User: A phenylalanine sits on a helix of adenylyl-sulfate kinase, among leucines and arginines, facing a three-helix minibinder.

The target sequence is: MLQRGVTVWFTGLSSAGKTTLSRVVASELRSLGYQIEILDDDLLRENLSNDLGFSKADRDENIRRIGFVATLLTRNNVIVLVCAISPYRHIREEVRNSIGNFIEVYVNASLDICEKRDIKGLYQKARAGQIKNFTGIDDPYEPPLNPTLECRTDLETIEESANKVLLKMAELGYINALSKKTNNLY

The starting binder is: MDEEIEEILEELFNFATGRKRSKEYEEDLVKALKKLAKEFGLKNLSDEQARAYLKFLVKYLERIIQ

The two are predicted to dock like this:
Amino acid sequence: MLQRGVTVWFTGLSSAGKTTLSRVVASELRSLGYQIEILDDDLLRENLSNDLGFSKADRDENIRRIGFVATLLTRNNVIVLVCAISPYRHIREEVRNSIGNFIEVYVNASLDICEKRDIKGLYQKARAGQIKNFTGIDDPYEPPLNPTLECRTDLETIEESANKVLLKMAELGYINALSKKTNNLY
Amino acid sequence: MDEEIEEILEELFNFATGRKRSKEYEEDLVKALKKLAKEFGLKNLSDEQARAYLKFLVKYLERIIQ
Repeated sequence: MLQRGVTVWFTGLSSAGKTTLSRVVASELRSLGYQIEILDDDLLRENLSNDLGFSKADRDENIRRIGFVATLLTRNNVIVLVCAISPYRHIREEVRNSIGNFIEVYVNASLDICEKRDIKGLYQKARAGQIKNFTGIDDPYEPPLNPTLECRTDLETIEESANKVLLKMAELGYINALSKKTNNLY
Repeated sequence: MDEEIEEILEELFNFATGRKRSKEYEEDLVKALKKLAKEFGLKNLSDEQARAYLKFLVKYLERIIQ
């Protein structure tokens, strides 16, 4: 299967559903025969950015590092799924320009919903003052102004959101939505 | 930068497939990655950090080869 590299960048608050959505999208892409890689900020901070904190400058540097890896993989025709809060518009625009083939997915759930979910217990710790500079509590999140698409994970099922991502990828020519490994064309 | 990226990708592929796999070649890749990262706007990477990038990139390239 011929494959065009693209970075699908999931941005949004902690517990908005970025990781879950990206995993469902990855599973579907793999079942269709595509070669994909997931770059998860939590894992990458542990391995590539353990020298960085959560100041604006360190957050910007961390996103640049993710963007560097994504650029190299995308240029090697890998489909790259990035999961990072990536709270600032300017750095998202910078990495978009560097990568080129880029789909910005705004994974949008309200702060209230994200706090109720609180998947990792991090909102509770932030509200208790145990974590400082937490995005959405004491640091800002800047929503994308012109995302390639928006997934309202507070209003959609995970399957609905994943389908929106896959259909957008097909619309833009990165995948064939009708392509299954060996047997389906429309 | 696009040409430099393409050169590094070719050398990463050669390293990942085992076509070129010496300590000297690996060190040349580390130097090239540090240079490219700096041009990309990253803070200066240590050799240890650059090797971590090499490891991640090779890991992904190995999956494609299989």

How should I read comparisons between this binder's mutants?

Advisor: Every structure and binding effect here is a computational prediction, with no experimental measurement behind it. Each mutant is compared with the parent sequence, meaning the best design so far. That phenylalanine is the target's Phe68, and the binder's second helix and following loop gather around it.

User: What happens with Lys23→Glu and Leu61→Ile in the binder?

Advisor: Lys23, in the second helix, has no lasting target contact, while Leu61, in the third, rests against the target's Asn76. The pair is predicted to improve binding and enters the parent sequence. Neither new residue touches the target steadily in this model, so the contacts leave the gain unexplained, and neither mutation can be credited alone.

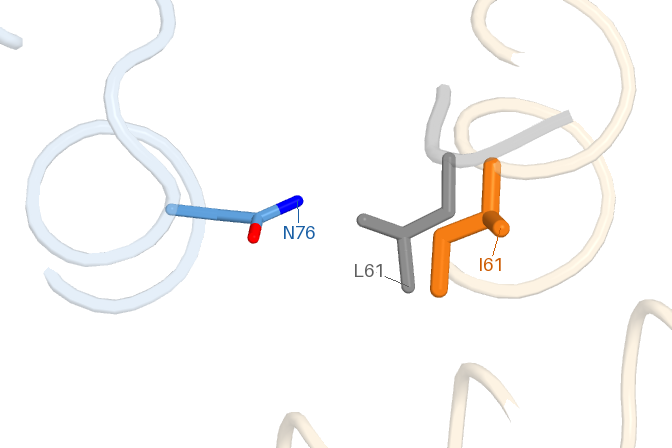
Leu61→Ile near the target's Asn76, with the old side chain gray, the new one orange and target residues blue. Throughout, dashed lines are the polar contacts of just the one model drawn; the text goes by what most predictions agree on, which may be fewer bonds.

User: And Tyr60→Arg?

Advisor: Tyr60, in the third helix, lies against the target's Glu37, Leu73 and Val78. This mutant scores above the parent sequence and replaces it. Arginine keeps the contacts with Glu37 and Leu73 and adds a salt bridge to Glu37. It probably suits this spot because its long stem can cover the leucine while its positive tip pairs with the acid.

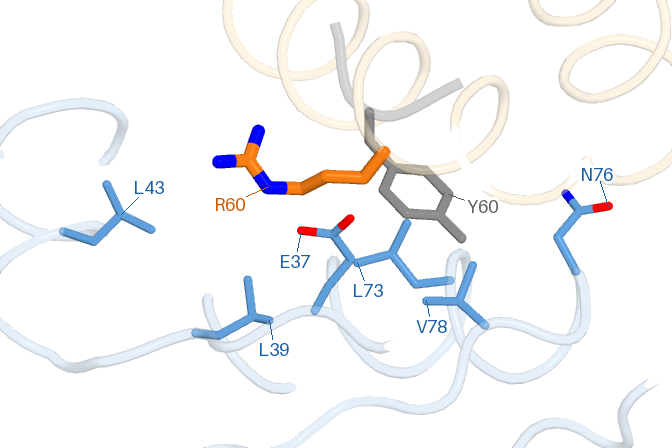
Tyr60→Arg with the target's Glu37, Leu73 and Val78.

User: What does Leu42→Met do?

Advisor: Leu42, in the loop before the third helix, nestles among the target's Arg64, Arg65 and Phe68. Predicted binding is about the same, so leucine stays. Methionine reaches the same residues, suggesting that either nonpolar chain can fit between the ring and the arginine stems.

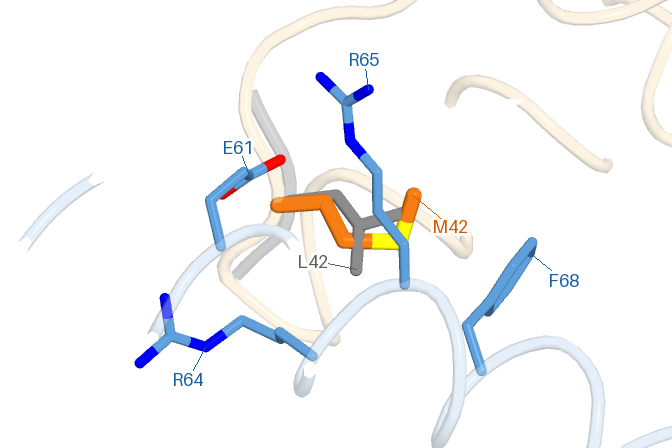
Leu42→Met with the target's Arg64, Arg65 and Phe68.

User: How about Ala37→Trp?

Advisor: The binder's Ala37, in the second helix, touches the target's Phe68. The mutant scores level with the parent sequence and is not kept. Tryptophan also reaches the target's Arg65, but the binder's Tyr53 loses Phe68, so the added bulk may simply trade contacts.

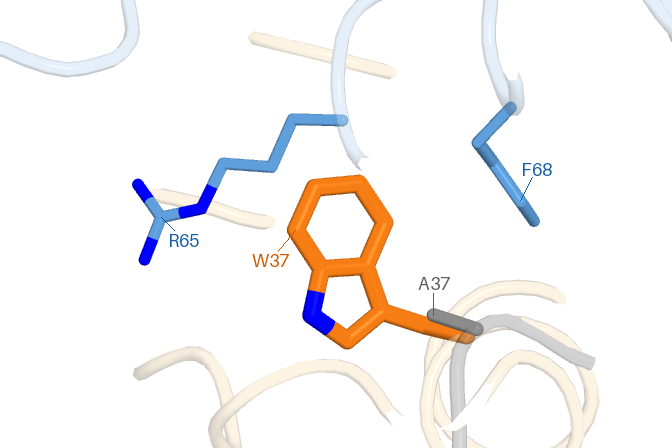
Ala37→Trp with the target's Arg65 and Phe68.

User: What about Phe40→Leu with Leu57→Phe?

Advisor: Phe40, in the second helix, meets the target's Phe68 and Thr71; Leu57, in the third, meets Val69, Leu72 and Leu73. This mutant is predicted to bind much more weakly and is discarded. Leu40 loses Thr71, while Phe57 keeps the same neighbors. Lost coverage at position 40 or crowding at 57 could be responsible.

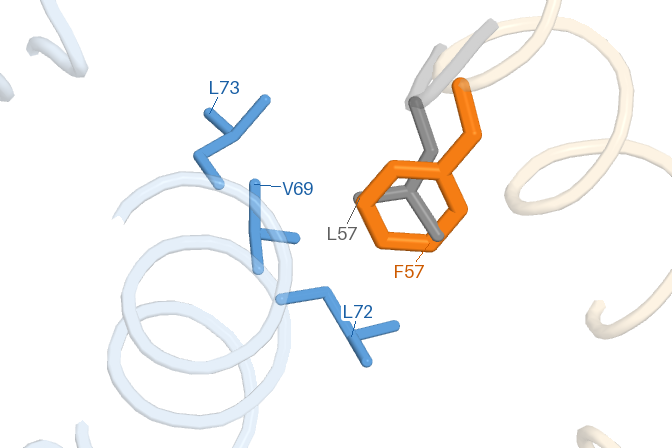
Leu57→Phe with the target's Val69, Leu72 and Leu73.

User: How does Leu33→Ile compare?

Advisor: Leu33, in the second helix, only grazes the target's Phe68 and Leu72. Predicted binding is essentially unchanged, and the parent sequence stands. Isoleucine sits more closely against Phe68, but reshaping this peripheral contact apparently matters little.

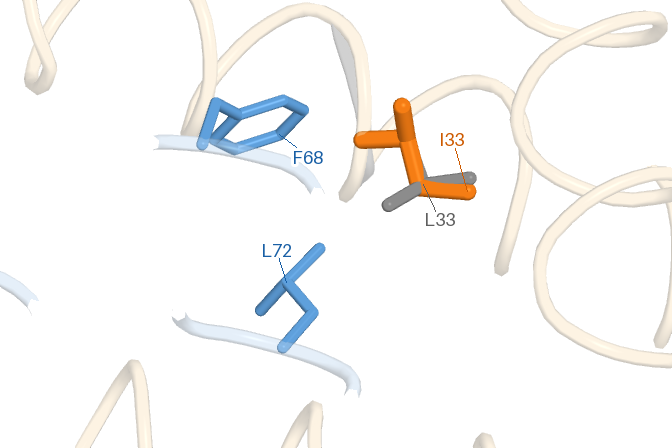
Leu33→Ile with the target's Phe68 and Leu72.

User: And Leu42→Met together with Tyr53→Phe?

Advisor: Leu42 contacts the target's Arg64, Arg65 and Phe68, and Tyr53, in the third helix, lies among Leu48, Arg65, Phe68 and Val69. The pair scores about even with the parent sequence and is not adopted. Both replacements keep those contacts. Since Met42 alone is also neutral, the tyrosine's hydroxyl seems dispensable, with its ring doing the work.

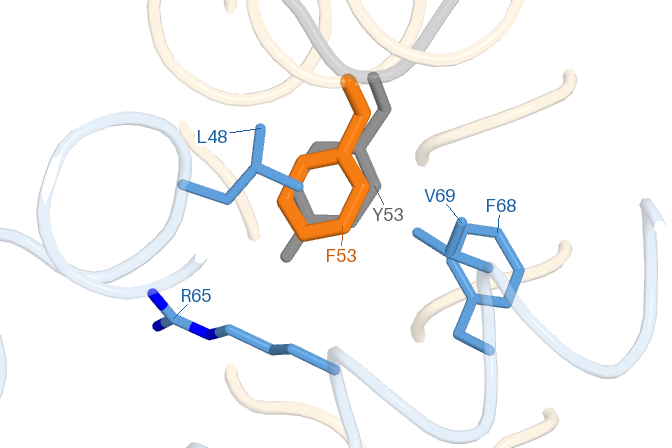
Tyr53→Phe with the target's Leu48, Arg65, Phe68 and Val69.

User: What comes of Ile5→Pro and Leu42→Phe?

Advisor: Ile5, in the first helix, leans on the target's Arg75, and Leu42 sits by Arg64, Arg65 and Phe68. Together the mutations are predicted to impair binding severely, so both are dropped. The contacts persist, and Pro5 adds a backbone hydrogen bond to the target's Asn76, but the binder's Lys43 loses its hold on Glu61. The rigid ring may displace the loop, or proline may distort the first helix.

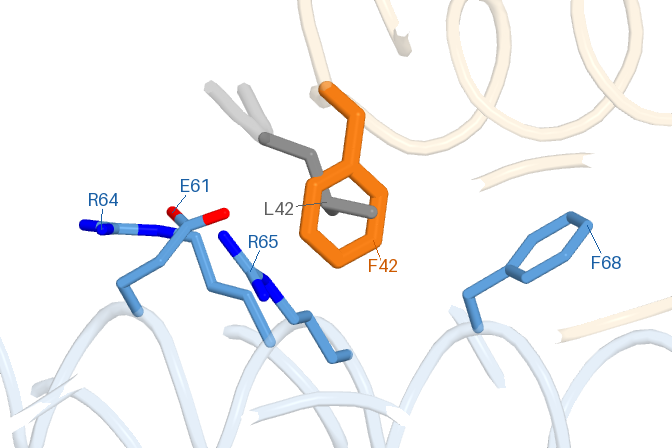
Leu42→Phe with the target's Glu61, Arg64, Arg65 and Phe68.

User: What about Phe40→Gln with Phe56→Leu?

Advisor: Phe40 covers the target's Phe68 and Thr71, while Phe56, in the third helix, spans Leu39, Leu43, Asn47, Leu48 and Val69. The mutant scores far below the parent sequence and is set aside. Gln40 keeps Phe68 and hydrogen-bonds to the target's Ser98 but loses Thr71, and Leu56 merely brushes Leu44, Leu48 and Val69. A new hydrogen bond apparently cannot make up for the lost nonpolar surface.

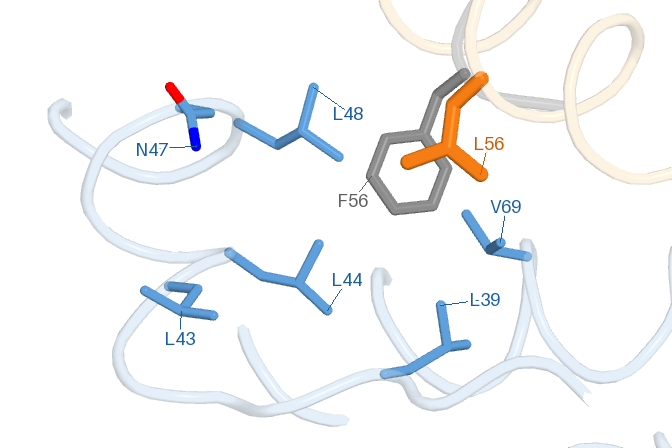
Phe56→Leu with the target's Leu39, Leu43, Leu44, Asn47, Leu48 and Val69.

User: How do Ala52→Tyr and Ile61→Tyr fare?

Advisor: Both positions are in the third helix. Ala52 skims the target's Asn47 and Leu48, and in the current parent sequence Ile61 touches Leu73 and Asn76. The pair is predicted to diminish binding and is not kept. Tyr52 presses against the target's Leu44, Asn47 and Leu48, while Tyr61 hydrogen-bonds to Asn76 but leaves Leu73. The binder's Leu9 loses Leu72 and its Phe56 loses Leu43, so the rings may unsettle existing packing.

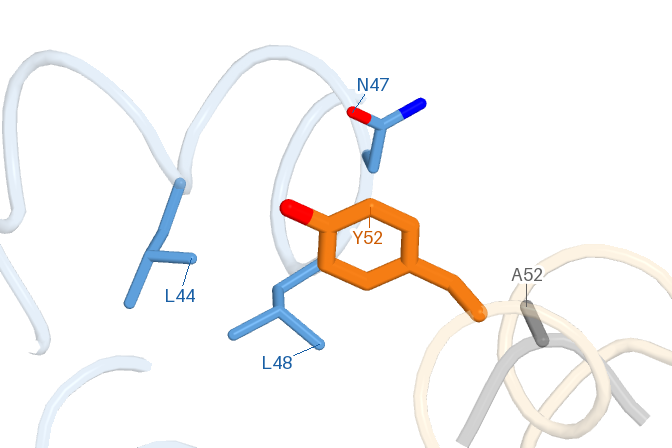
Ala52→Tyr with the target's Leu44, Asn47 and Leu48.

User: And Phe40→Trp with Ile61→Val?

Advisor: Phe40 rests on the target's Phe68 and Thr71, and Ile61 on Leu73 and Asn76. Binding is predicted to be weaker, so the parent sequence remains. Trp40 extends to the target's Gly67 and Ser98, while Val61 loses Leu73 and hardly reaches Asn76. Either the larger ring or the shorter chain could carry the cost.

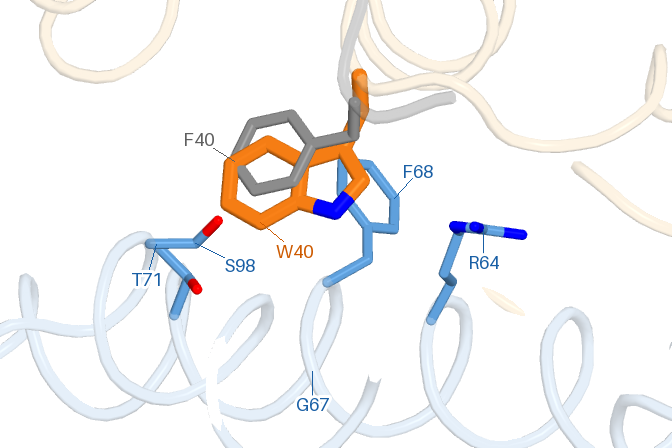
Phe40→Trp with the target's Gly67, Phe68, Thr71 and Ser98.

User: What does Phe56→Leu do by itself?

Advisor: Phe56 spreads across the target's Leu39, Leu43, Asn47, Leu48 and Val69. This mutant scores below the parent sequence and is discarded. Leucine makes only glancing contact with Leu44, Leu48 and Val69, and is probably too small for this broad, mostly nonpolar patch. The drop is larger when Phe40→Gln accompanies it, suggesting that the glutamine has its own cost.

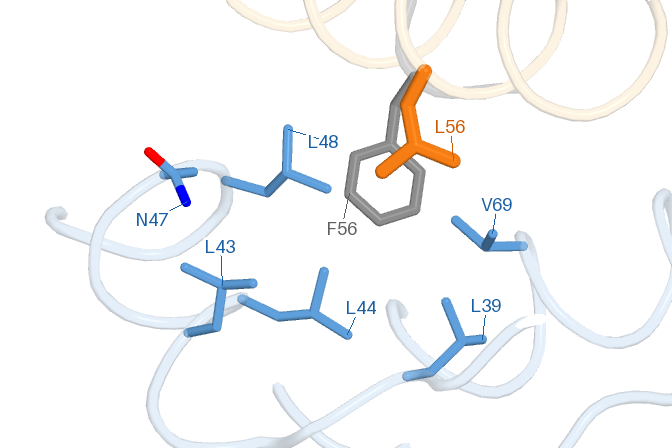
Phe56→Leu with the target's Leu39, Leu43, Leu44, Asn47, Leu48 and Val69.

User: What about Leu42→Tyr?

Advisor: Leu42 is the loop residue tucked against the target's Arg64, Arg65 and Phe68. The mutation is predicted to impair binding greatly, and leucine stays. The mutant has no reliably modelled position on the target, so its contacts cannot be read. With methionine tolerated and the Phe42 double mutant also scoring poorly, this space probably disfavors aromatic rings.

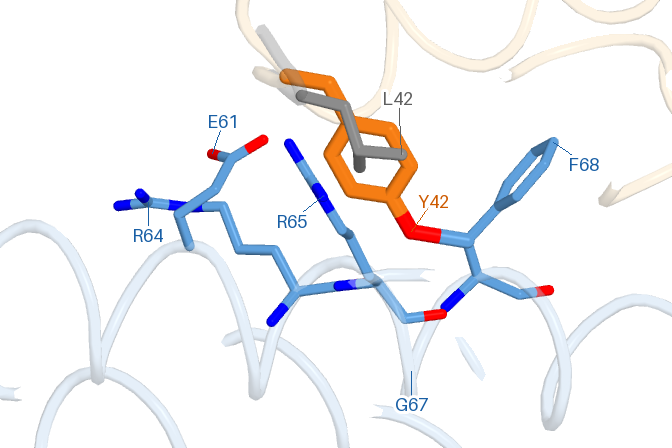
Leu42→Tyr with the target's Arg64, Arg65 and Phe68.

User: And Ala52→Val?

Advisor: Ala52 lightly touches the target's Asn47 and Leu48. The mutant is predicted to bind more weakly and is not adopted. Valine gains no firmer contact, while the binder's Phe56 shifts from the target's Leu43 and Asn47 toward Leu44. Extra bulk here may disturb that ring, as it may in the Tyr52 mutant, and valine also suits helices less well than alanine.

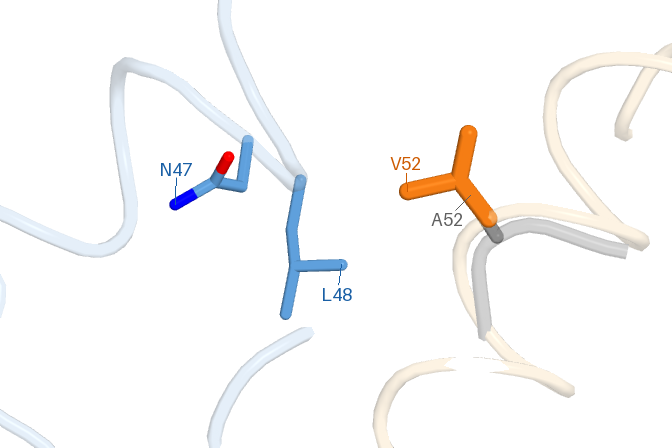
Ala52→Val with the target's Asn47 and Leu48.

User: What happens with Ala37→Pro and Lys43→Phe?

Advisor: The binder's Ala37 touches the target's Phe68, and its loop residue Lys43 lies against Glu61, with a backbone hydrogen bond between them. The pair scores far below the parent sequence, so neither is kept. No dependable arrangement of the complex emerges. Proline could break the second helix, and phenylalanine removes a positive charge beside an acid, but their effects cannot be separated.

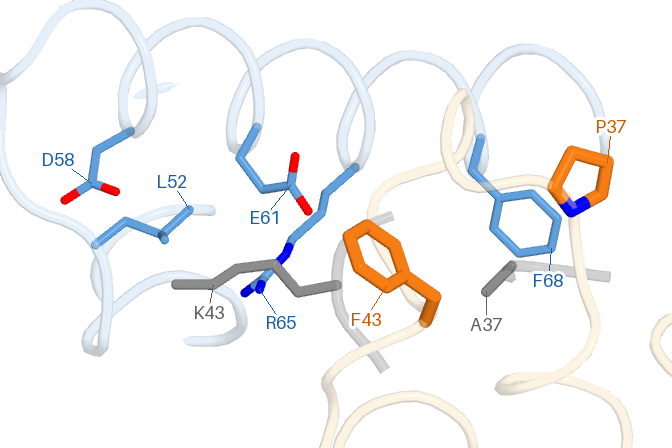
Lys43→Phe and Ala37→Pro with the target's Glu61, Arg65 and Phe68.

User: How about Ile5→Lys?

Advisor: Ile5 rests against the target's Arg75. Predicted binding holds about steady, and isoleucine is retained. Lysine makes no persistent target contact, so the isoleucine's contribution appears modest.

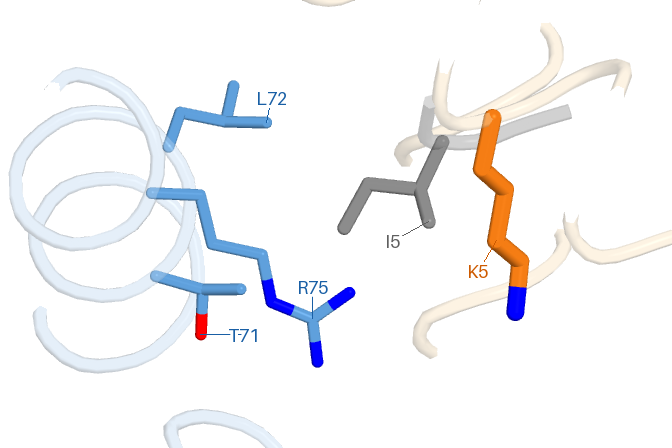
Ile5→Lys with the target's Thr71, Leu72 and Arg75.

User: And Ile64→Ser?

Advisor: Ile64, near the end of the third helix, contacts the target's Val78. The mutation is predicted to boost binding and joins the parent sequence. Serine only skims the target's Gln35, Asn76 and Val78, while the binder's Phe56 picks up Leu44 and a few other contacts lapse. A small polar residue may suit this rim, though the contacts do not clearly explain the gain.

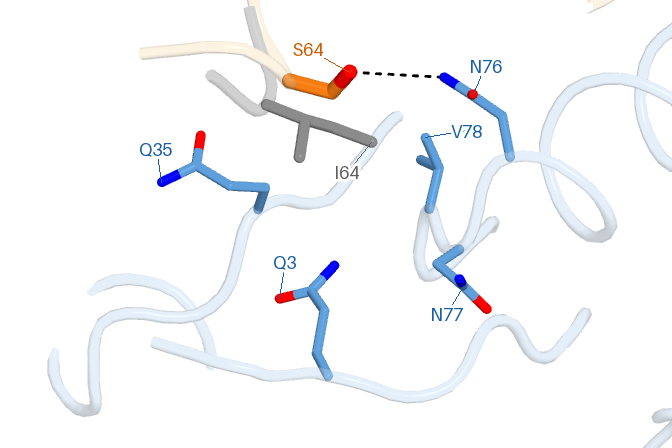
Ile64→Ser with the target's Gln35, Asn76 and Val78.

User: Which design comes out best overall?

Advisor: The one carrying Lys23→Glu, Tyr60→Arg, Leu61→Ile and Ile64→Ser. It scores far above the starting binder, and its interface is predicted with confidence.

Its sequence is: MDEEIEEILEELFNFATGRKRSEEYEEDLVKALKKLAKEFGLKNLSDEQARAYLKFLVKRIERSIQ

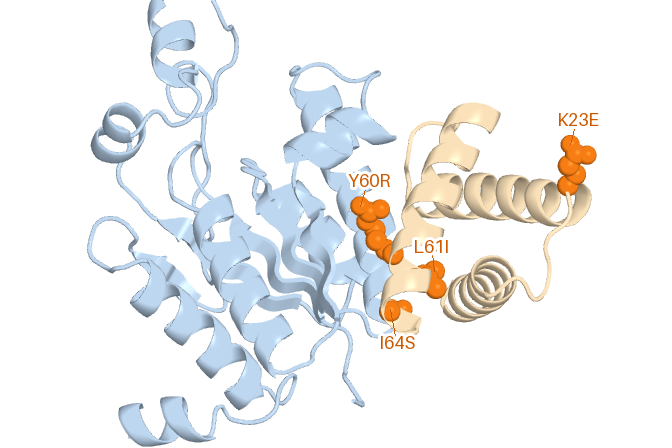
The final complex, with the target pale blue, the binder pale orange and the side chains that differ from the start as orange spheres.

User: So what does this target want from a binder?

Advisor: The predictions favor a nonpolar center with complementary charges around it. The binder's Leu36, Ala37, Phe40, Leu42 and Tyr53 surround the target's Phe68, its Phe56 covers the patch around Leu43 and Leu48, and its Leu9 and Leu57 meet Leu72. Position 56 prefers phenylalanine to leucine, 53 accepts tyrosine or phenylalanine, and 42 takes leucine or methionine. Phenylalanine looks safest at 40, although its replacements all come paired with other mutations.

At the edges, the predictions favor arginine at 60, which joins the binder's Arg63 in pairing with the target's Glu37, and serine over isoleucine at 64. The binder's Asp2 pairs with Arg75, its Lys43 holds Glu61, and its Gln49 hydrogen-bonds to Asp51.

They argue against an aromatic ring at 42, added bulk at 52 and, less certainly, proline within the helices. Extra contact alone, as with tryptophan at 37, is no assurance of tighter predicted binding.